The starting design is a nanobody directed at a UAS domain-containing protein from flowering plants (Mesangiospermae). All structures and binding outcomes here come from computational prediction, not measurement.

Target: MGHLTRAKLEASSLDKWLLINLQSTEEFSSHMLNRDTWANEAVAQTIRSNFIFWQVYQDTGEGRKVCTYYHLVSVPAILLIDPITGQKMRGWSGMVYPDSLLEDLMPYLEKGPKEHHAAQPQKRPRKVDQETSMVRQ

Starting design: QVQLVESGGGLVQPGGSLRLSCAASGSISSLNTVGWYRQAPGEQRESVASMFRAGLIIYADSVKGRFTISRDNAKNTVALQMNSLKPEDTAVYYCHAMRRVGGSEDRYWGQGTQVTVSS

The predicted pose of the binder on its target:
């Protein structure tokens, strides 16, 4: 069982969104995220309590699969994933400050993946990878 | 631009209490987040308490149950009530705010106020 598959299964079983931290040891922005954002106590507490968090490096087999699947062009990247469908709900590139990240995560603290799906209006299905078609949102 | 000025720091015995206040020059009701950070000598600055526009409040585990953040929009202040103080709470405490307007984010820091808890 791959690490991403295990993370999705855990997130789905616990009804939590999956938060992926895709990093590089060579990028200054990855270091800034570790020092300033991931180490921030409010962020750490929020993530620990409400998400399944998975960190992966881009130069590993699992990291390259994530980059390919979600069409990522730069690291560091943070991905919020629906563990049921694999859809990227939101992404962040580069440095994201603690307060900004927490502000952006608020809607996902209010509803888990199951409640999100139950509230969806009946619409024709969207492609999992059409995040650019959603930019208008 | 928003300017933040802290007050209320000082020397206190363990088990004592202090109330920090942060006065803002602009309306704090327009701010997305307000909060308090602290930094002890030789350490990284750490979040203590944060209040978000939607009313969510997040405390560091080390201060939960002892510290309470509040704001008074009419007085344009943010306060941190600190009870049951411990020597490890000794630090410079900074007021912090973030405002998000039209996709832009501005961040503001106060100059800090010293809190010393010493037996």
């Amino acid at each position: 069982m791959g690490h991403l598959t295990r993370a999705k299964l855990e997130a789905s079983s616990l009804d939590k969104w999956l938060l992926i931290n895709l990093q590089s040891t060579e990028e200054f922005s990855s270091h800034m995220l570790n020092r300033d954002t991931w180490a921030n106590e409010a962020v750490a507490q929020t993530i620990r309590s409400n998400f399944i968090f998975w960190q992966v490096y881009q130069d590993t087999g699992e990291g390259r699969k994530v980059c390919t699947y979600y069409h990522l062009v730069s690291v560091p990247a943070i991905l919020l994933i629906d563990p049921i469908t694999g859809q990227k709900m939101r992404g962040w590139s580069g440095m994201v400050y603690p307060d900004s990240l927490l502000e952006d995560l608020m809607p996902y603290l209010e509803k888990g993946p199951k409640e999100h799906h139950a509230a969806q209006p009946q619409k024709r299905p969207r492609k999992v990878d059409q995040e650019t078609s959603m930019v208008r949102q | 631009q928003v300017q933040l000025v802290e007050s209320g720091g000082g020397l206190v015995q363990p088990g004592g209490s202090l109330r920090l206040s942060c006065a803002a020059s602009g309306s704090i009701s327009s701010l997305n987040t307000v909060g308090w950070y602290r930094q002890a000598p030789g350490e990284q600055r750490e979040s203590v308490a944060s209040m978000f526009r939607a009313g969510l409040i997040i405390y560091a585990d080390s201060v939960k149950g002892r510290f309470t953040i509040s704001r008074d929009n009419a007085k344009n202040t943010v306060a941190l009530q600190m009870n049951s103080l411990k020597p490890e709470d000794t630090a410079v405490y900074y007021c912090h705010a973030m405002r998000r307007v039209g996709g832009s984010e501005d961040r503001y820091w106060g100059q800090g106020t010293q809190v010393t808890v010493s037996s």

Numbering runs sequentially along each chain, without antibody conventions. Substitutions are always in the binder, and the residues they touch belong to the target.

The nanobody sits against a largely helical surface. Its CDR2 loop covers the target's hydrophobic Ala42, Leu102 and Met106, while CDR1 and CDR3 meet a polar stretch comprising Asp99, Ser100, Glu103 and Asp104. The framework also takes part: Tyr37 hydrogen-bonds to the target's Asn40, and Asp61 forms a salt bridge with its Arg48. This design is the first parent, meaning the best design so far, against which a trial is compared.

## Trial 1: positions 50, 52 and 56

Ser50Trp, Phe52Met and Leu56Phe all alter CDR2. Ser50 has no stable contact, Phe52 rests on the target's Leu102 and Met106, and Leu56 on Met106. Evaluated for binding, the set is predicted to be favorable and becomes the parent.

Trp50 spans Ala42, Pro98, Asp99 and Leu102, Met52 adds Glu103 to its position's contacts, and Phe56 reaches Leu109. The binder's Ser47 gains hydrogen bonds to Asn40 and the Ala42 backbone. Broader hydrophobic coverage may explain the gain, although no substitution is isolated.

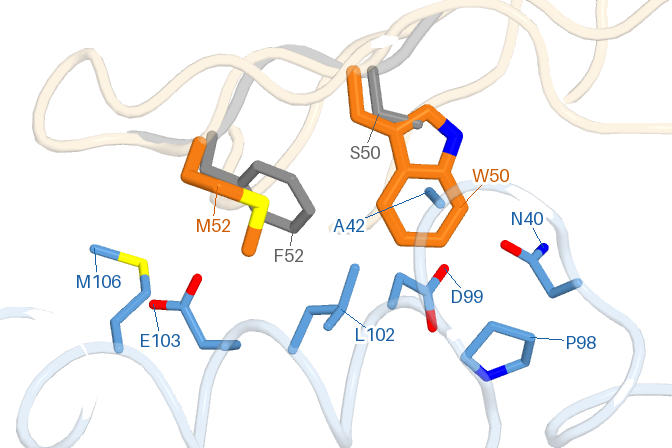
Phe52Met and Ser50Trp near the target's Ala42, Leu102 and Met106, with old side chains gray, new ones orange and target residues blue. Each close-up shows one of several predicted models, with close polar atoms joined by dashes; the text follows the consensus of the predictions, so the two can differ.

## Trial 2: positions 58, 100 and 105

The substitutions are Ile58Phe, Arg100Asn and Glu105Thr. Ile58 touches the target's Ala42, and Glu105 hydrogen-bonds to Ser100. Arg100 bonds to the Ser100 backbone, lies against Glu103 and pairs with Asp104. Predicted binding moves sharply downward.

No reliable pose emerges. Removing a positive charge from this acidic patch is one plausible cause.

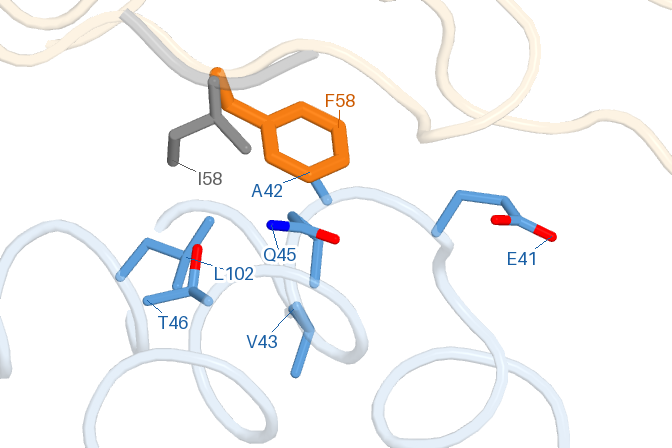
Ile58Phe, laid onto the parent's pose, near the target's Ala42, Gln45 and Leu102.

## Trial 3: positions 50, 52 and 105

Trp50Arg, Met52Gly and Glu105Asn replace two side chains resting on the target's Leu102 and one bonded to Ser100. The variant is predicted to bind about as well as the parent, which is retained.

The pose shifts. Arg50 forms a salt bridge with Asp99 and lies along Leu102 and Met106, while Gly52 makes little contact and Asn105 no steady one. The backbone of the binder's Arg53 and Ala54 now bonds to Glu110, but its Asn32 leaves Glu103. Gains and losses appear to cancel.

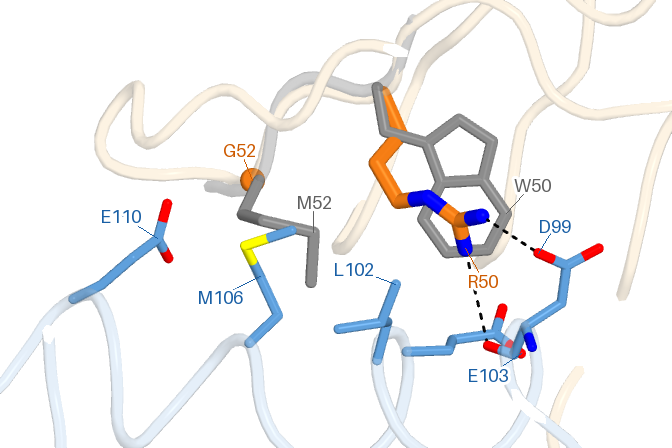
Trp50Arg and Met52Gly near the target's Asp99, Leu102 and Glu110, with the old binder laid onto the new pose.

## Trial 4: positions 50, 52 and 56

Trp50Lys, Met52Lys and Phe56Tyr change the residues covering the target's Leu102, Met106 and Leu109. The computed effect on binding is strongly unfavorable.

The model cannot place this variant with confidence. Burying two lysines against hydrophobic residues is probably costly, though Arg50 suggests that a single charge can be accommodated.

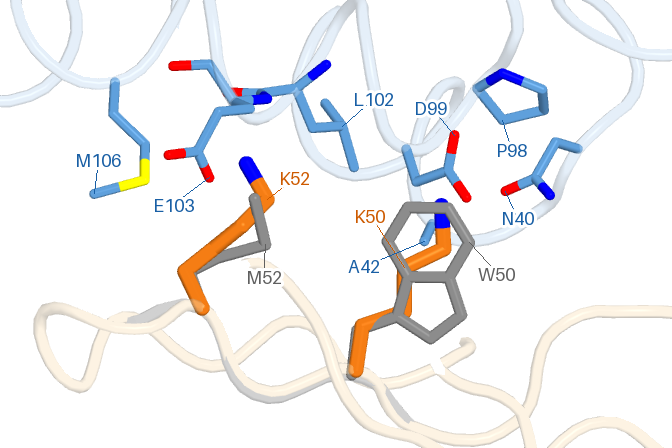
Trp50Lys and Met52Lys, laid onto the parent's pose, near the target's Asp99, Leu102 and Met106.

## Trial 5: positions 58, 59 and 100

Ile58Phe, Tyr59Asn and Arg100Gly come together. Ile58 meets the target's Ala42, Tyr59 only grazes Gln45, and Arg100 pairs with Asp104. The direction of predicted binding is steeply downward.

The pose is again uncertain. As in trial 2, a ring at 58 accompanies loss of the arginine, and either could be responsible.

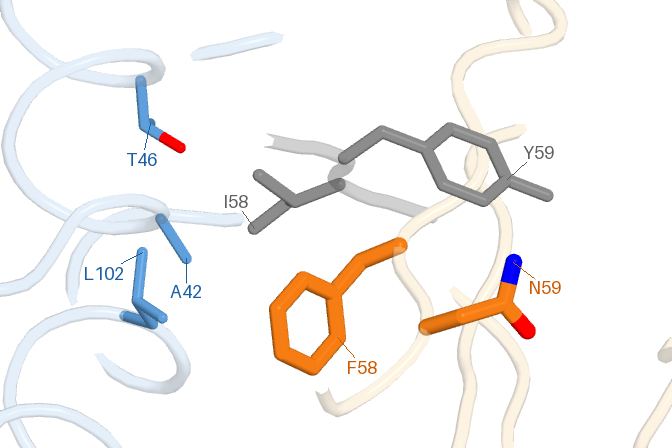
Ile58Phe and Tyr59Asn with the target's Ala42, Thr46 and Leu102.

## Trial 6: position 52

Met52Phe restores the starting residue where methionine touches the target's Leu102, Glu103 and Met106. This variant is expected to bind worse.

Phenylalanine touches the same residues, but contacts elsewhere change. The binder's Thr33 gains Asp99 and Phe56 gains Met106, while Ala60 leaves Glu41, Asp61 loses its salt bridge and Arg100 lifts from Glu103. The rigid ring may seat the binder less well than flexible methionine.

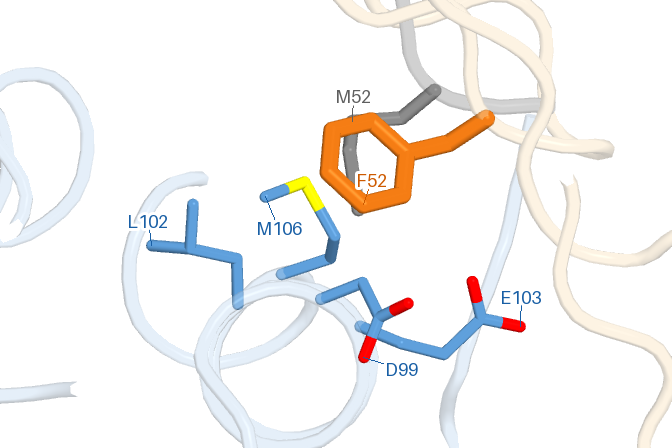
Met52Phe beside the target's Leu102, Glu103 and Met106.

## Trial 7: positions 33, 56 and 107

The substitutions are Thr33His, Phe56Ile and Arg107Trp. Thr33 brushes the target's Asp99 and Glu103, and Phe56 rests on Leu109. Arg107 lies against Tyr97, pairs with Asp99 and bonds to Ser100. On evaluation, the prediction is unfavorable.

His33 hydrogen-bonds to Asp99, Ile56 touches Met106 instead of Leu109, and Trp107 keeps only Tyr97. The new bond may not repay the losses at 56 and 107.

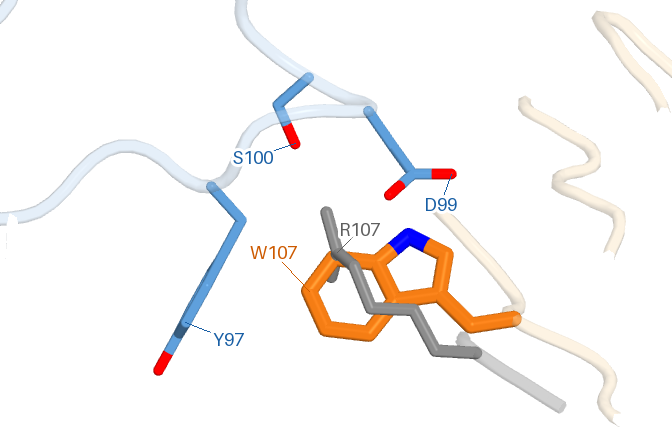
Arg107Trp beside the target's Tyr97, Asp99 and Ser100.

## Trial 8: positions 58, 96 and 100

Ile58Val, His96Phe and Arg100Gly alter residues that touch the target's Ala42, hydrogen-bond to Asp99 and pair with Asp104, respectively. Modelled binding falls steeply.

No dependable pose is found. Valine is a mild change, so suspicion falls on the loss of two polar partners for the acidic stretch.

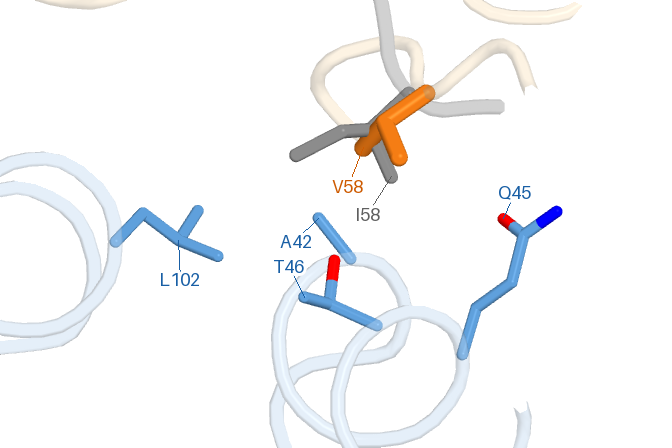
Ile58Val with the target's Ala42, Gln45 and Leu102.

## Trial 9: position 98

Met98Phe changes a CDR3 residue that touches only the target's Asp99. The variant is predicted to bind better and becomes the parent.

Phe98 lies across Asp99, Ser100 and Glu103. Even polar residues offer carbon atoms to pack against, and the flat ring probably covers them more fully than methionine does.

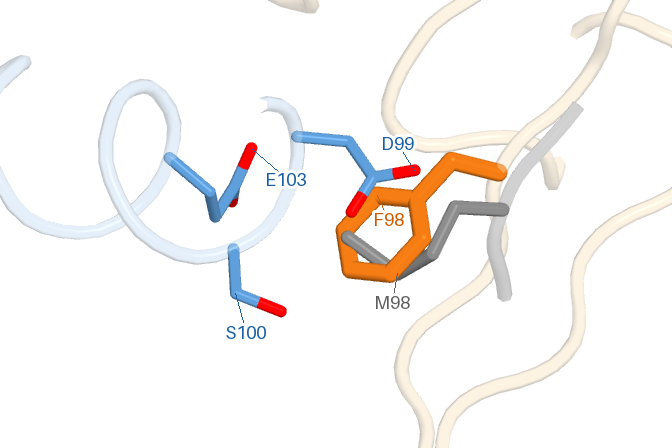
Met98Phe against the target's Asp99, Ser100 and Glu103.

## Trial 10: position 98

Phe98Trp enlarges the ring lying on the target's Asp99, Ser100 and Glu103. Its predicted effect on binding is strongly unfavorable.

Trp98 keeps those partners, but the binder's Arg100 trades its bond to the Ser100 backbone for one to the side chain and leaves Glu103. Arg107 also stops packing against Asp99. Tryptophan may crowd its neighbors, though these small changes hardly explain so large a drop.

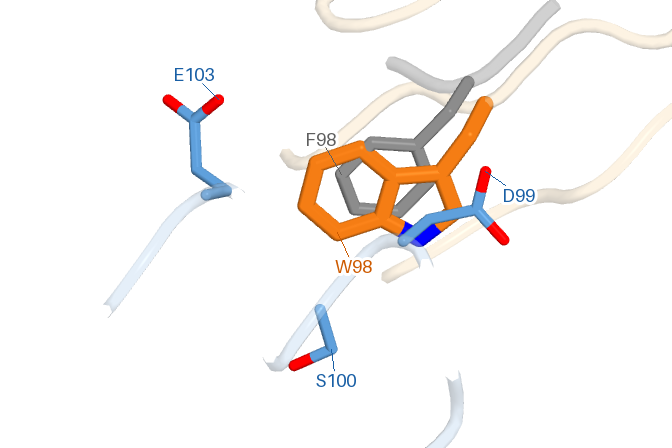
Phe98Trp against the target's Asp99, Ser100 and Glu103.

## Trial 11: positions 53, 56 and 98

The substitutions are Arg53Lys, Phe56Leu and Phe98Pro. Arg53 pairs with the target's Glu103 and touches Met106, Phe56 covers Met106 and Leu109, and Phe98 spans Asp99 to Glu103. Predicted binding turns sharply downward.

The placement is unreliable. Proline removes a useful ring and may distort CDR3, but the other substitutions could contribute.

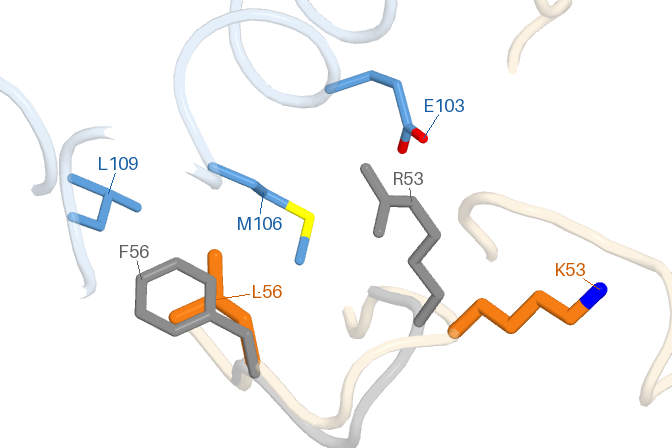
Phe56Leu and Arg53Lys, laid onto the parent's pose, near the target's Glu103, Met106 and Leu109.

## Trial 12: positions 32, 59 and 98

Asn32Pro, Tyr59Arg and Phe98Leu replace a hydrogen-bond partner of the target's Glu103, a marginal contact with Gln45 and the ring over Asp99, Ser100 and Glu103. The variant is expected to bind far worse.

Pro32 has no lasting contact, Arg59 stays marginal and Leu98 reaches only Asp99. The binder's Thr33 picks up Glu103, but Tyr37 and Arg100 each lose a hydrogen bond. Thinner coverage of the polar stretch is a likely cause.

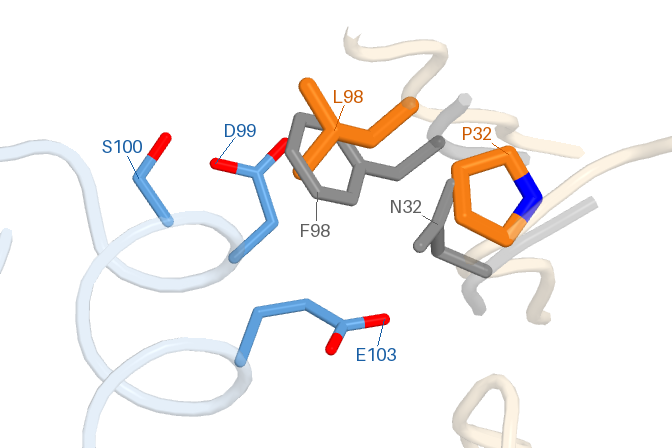
Phe98Leu and Asn32Pro near the target's Asp99, Ser100 and Glu103.

## Trial 13: positions 56, 58 and 100

Phe56Leu, Ile58Phe and Arg100Tyr alter contacts with the target's Met106 and Leu109, Ala42 and Gln45, and Ser100, Glu103 and Asp104, respectively. The computed verdict is strongly unfavorable.

No convincing pose results. Tyrosine cannot replace the salt bridge, but Phe58 again confounds the explanation.

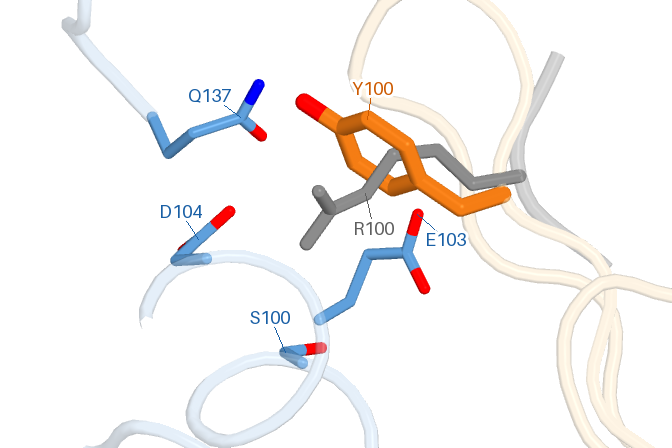
Arg100Tyr, laid onto the parent's pose, near the target's Ser100, Glu103 and Asp104.

## Trial 14: position 59

Tyr59Thr shortens a residue that scarcely reaches the target's Gln45. Predicted binding moves in neither direction, and the parent stays.

Thr59 bonds to Gln45 through its backbone, while the binder's Ala60 loses Glu41. Such a bond needs no particular side chain, which may explain the tolerance.

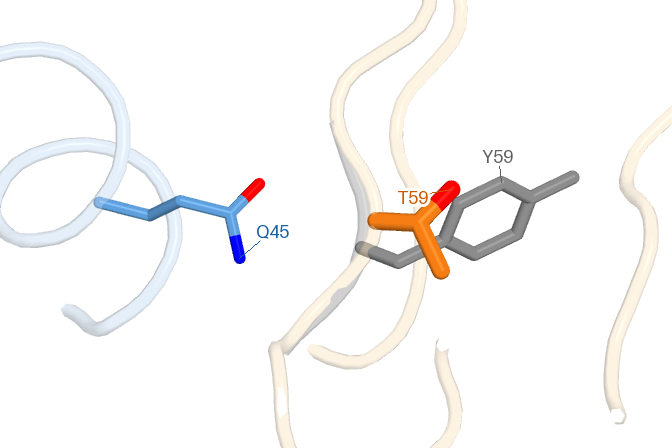
Tyr59Thr beside the target's Gln45.

## Trial 15: positions 58, 59 and 100

Ile58Asn, Tyr59Met and Arg100Ser change two residues near the target's Gln45 and the arginine paired with Asp104. The variant is predicted to bind much worse.

Its pose is unresolved. Serine is short and uncharged, and asparagine is a poor match for Ala42, so both may contribute.

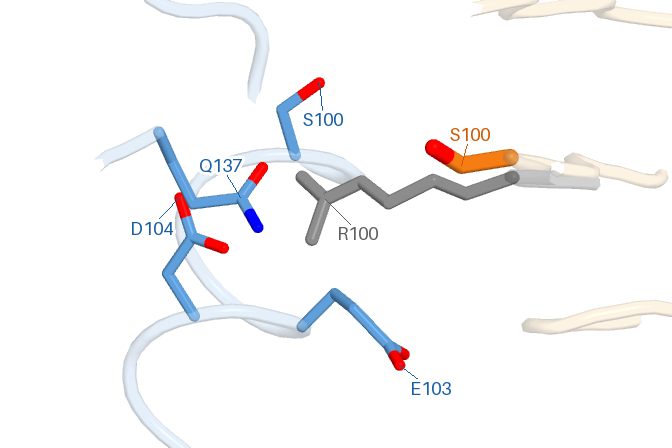
Arg100Ser, laid onto the parent's pose, near the target's Ser100, Glu103 and Asp104.

## Trial 16: positions 50, 58 and 59

The substitutions are Trp50Phe, Ile58Thr and Tyr59Asn. Trp50 covers the target's Ala42, Pro98, Asp99 and Leu102, Ile58 touches Ala42 and Gln45, and Tyr59 skims Gln45. The predicted effect is neutral, so the parent is kept.

Phe50 retains Ala42 and Leu102, Thr58 keeps both partners and Asn59 remains peripheral. Tryptophan's extra contacts seem dispensable, and with Arg100 present, position 58 accepts another branched residue.

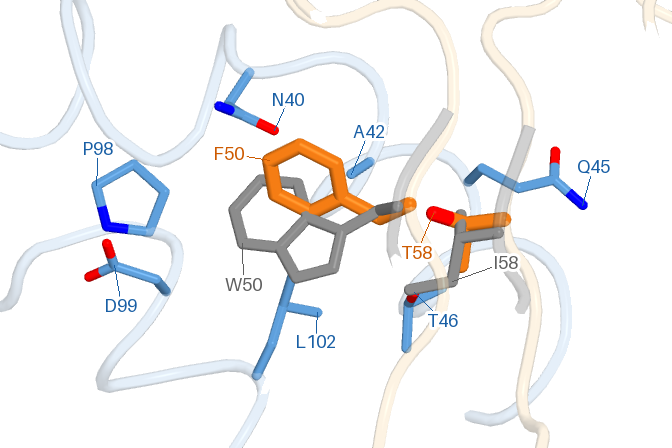
Trp50Phe and Ile58Thr near the target's Ala42, Gln45 and Leu102.

## Trial 17: positions 50, 59 and 107

Trp50Ser, Tyr59Thr and Arg107Tyr replace the ring over the target's Ala42 and Leu102, the marginal Gln45 contact and a salt bridge to Asp99. Predicted binding moves upward, and the substitutions are kept.

Ser50 and Thr59 make little contact, and Tyr107 rests on Asp99. The binder's Ile58 now reaches Leu102, His96 packs against Asp99, and Arg100 adds a bond to Ser100. Removing tryptophan may let the surfaces settle together, but no single substitution can be credited.

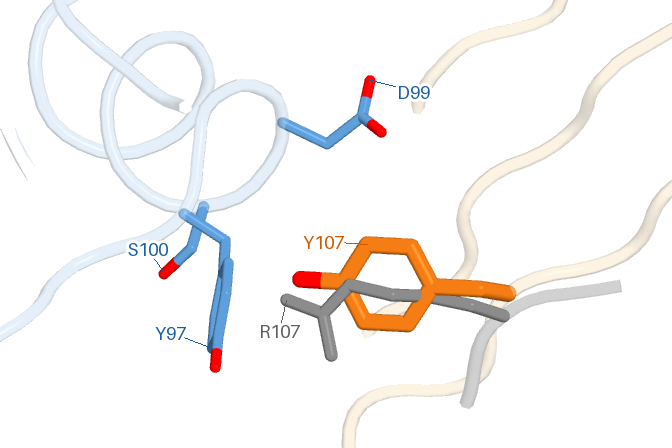
Arg107Tyr beside the target's Tyr97, Asp99 and Ser100.

## What the target wants

The best design is that of trial 17. It carries Phe52Met, Leu56Phe, Tyr59Thr, Met98Phe and Arg107Tyr, has a confidently modelled interface, and is predicted to bind far better than the start.

Final design: QVQLVESGGGLVQPGGSLRLSCAASGSISSLNTVGWYRQAPGEQRESVASMMRAGFIITADSVKGRFTISRDNAKNTVALQMNSLKPEDTAVYYCHAFRRVGGSEDYYWGQGTQVTVSS

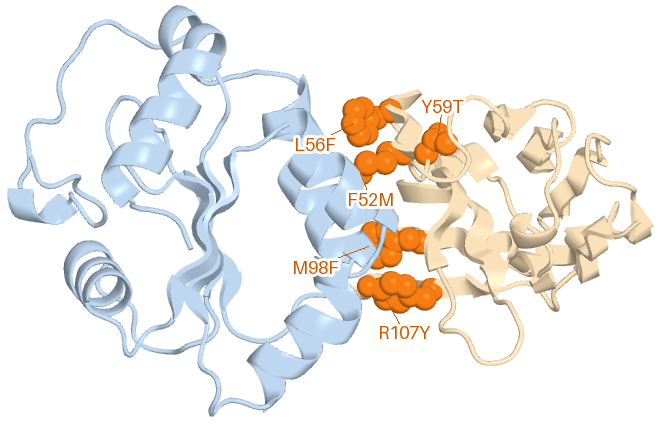
The whole final complex, with the target pale blue, the binder pale orange and side chains that differ from the start as orange spheres.

Over the target's Ala42, Leu102, Met106 and Leu109, the predictions favor hydrophobic CDR2 side chains: flexible Met52, aromatic Phe56 and branched Ile58. Over Asp99, Ser100 and Glu103, they favor a ring of moderate size, Phe98, surrounded by polar partners. Asn32 and Arg53 meet Glu103, His96 and Tyr107 meet Asp99, and Arg100 engages Ser100 and Asp104. Only the preferences at 52 and 98 rest on single substitutions. Position 59 is permissive, and position 50 needs no large side chain.

The predictions argue against tryptophan at 98 and phenylalanine at 52 and, less directly, against paired lysines at 50 and 52 or proline at 32 or 98. They also favor keeping Arg100: every variant lacking it loses a reliable pose, although each is altered at position 58 as well.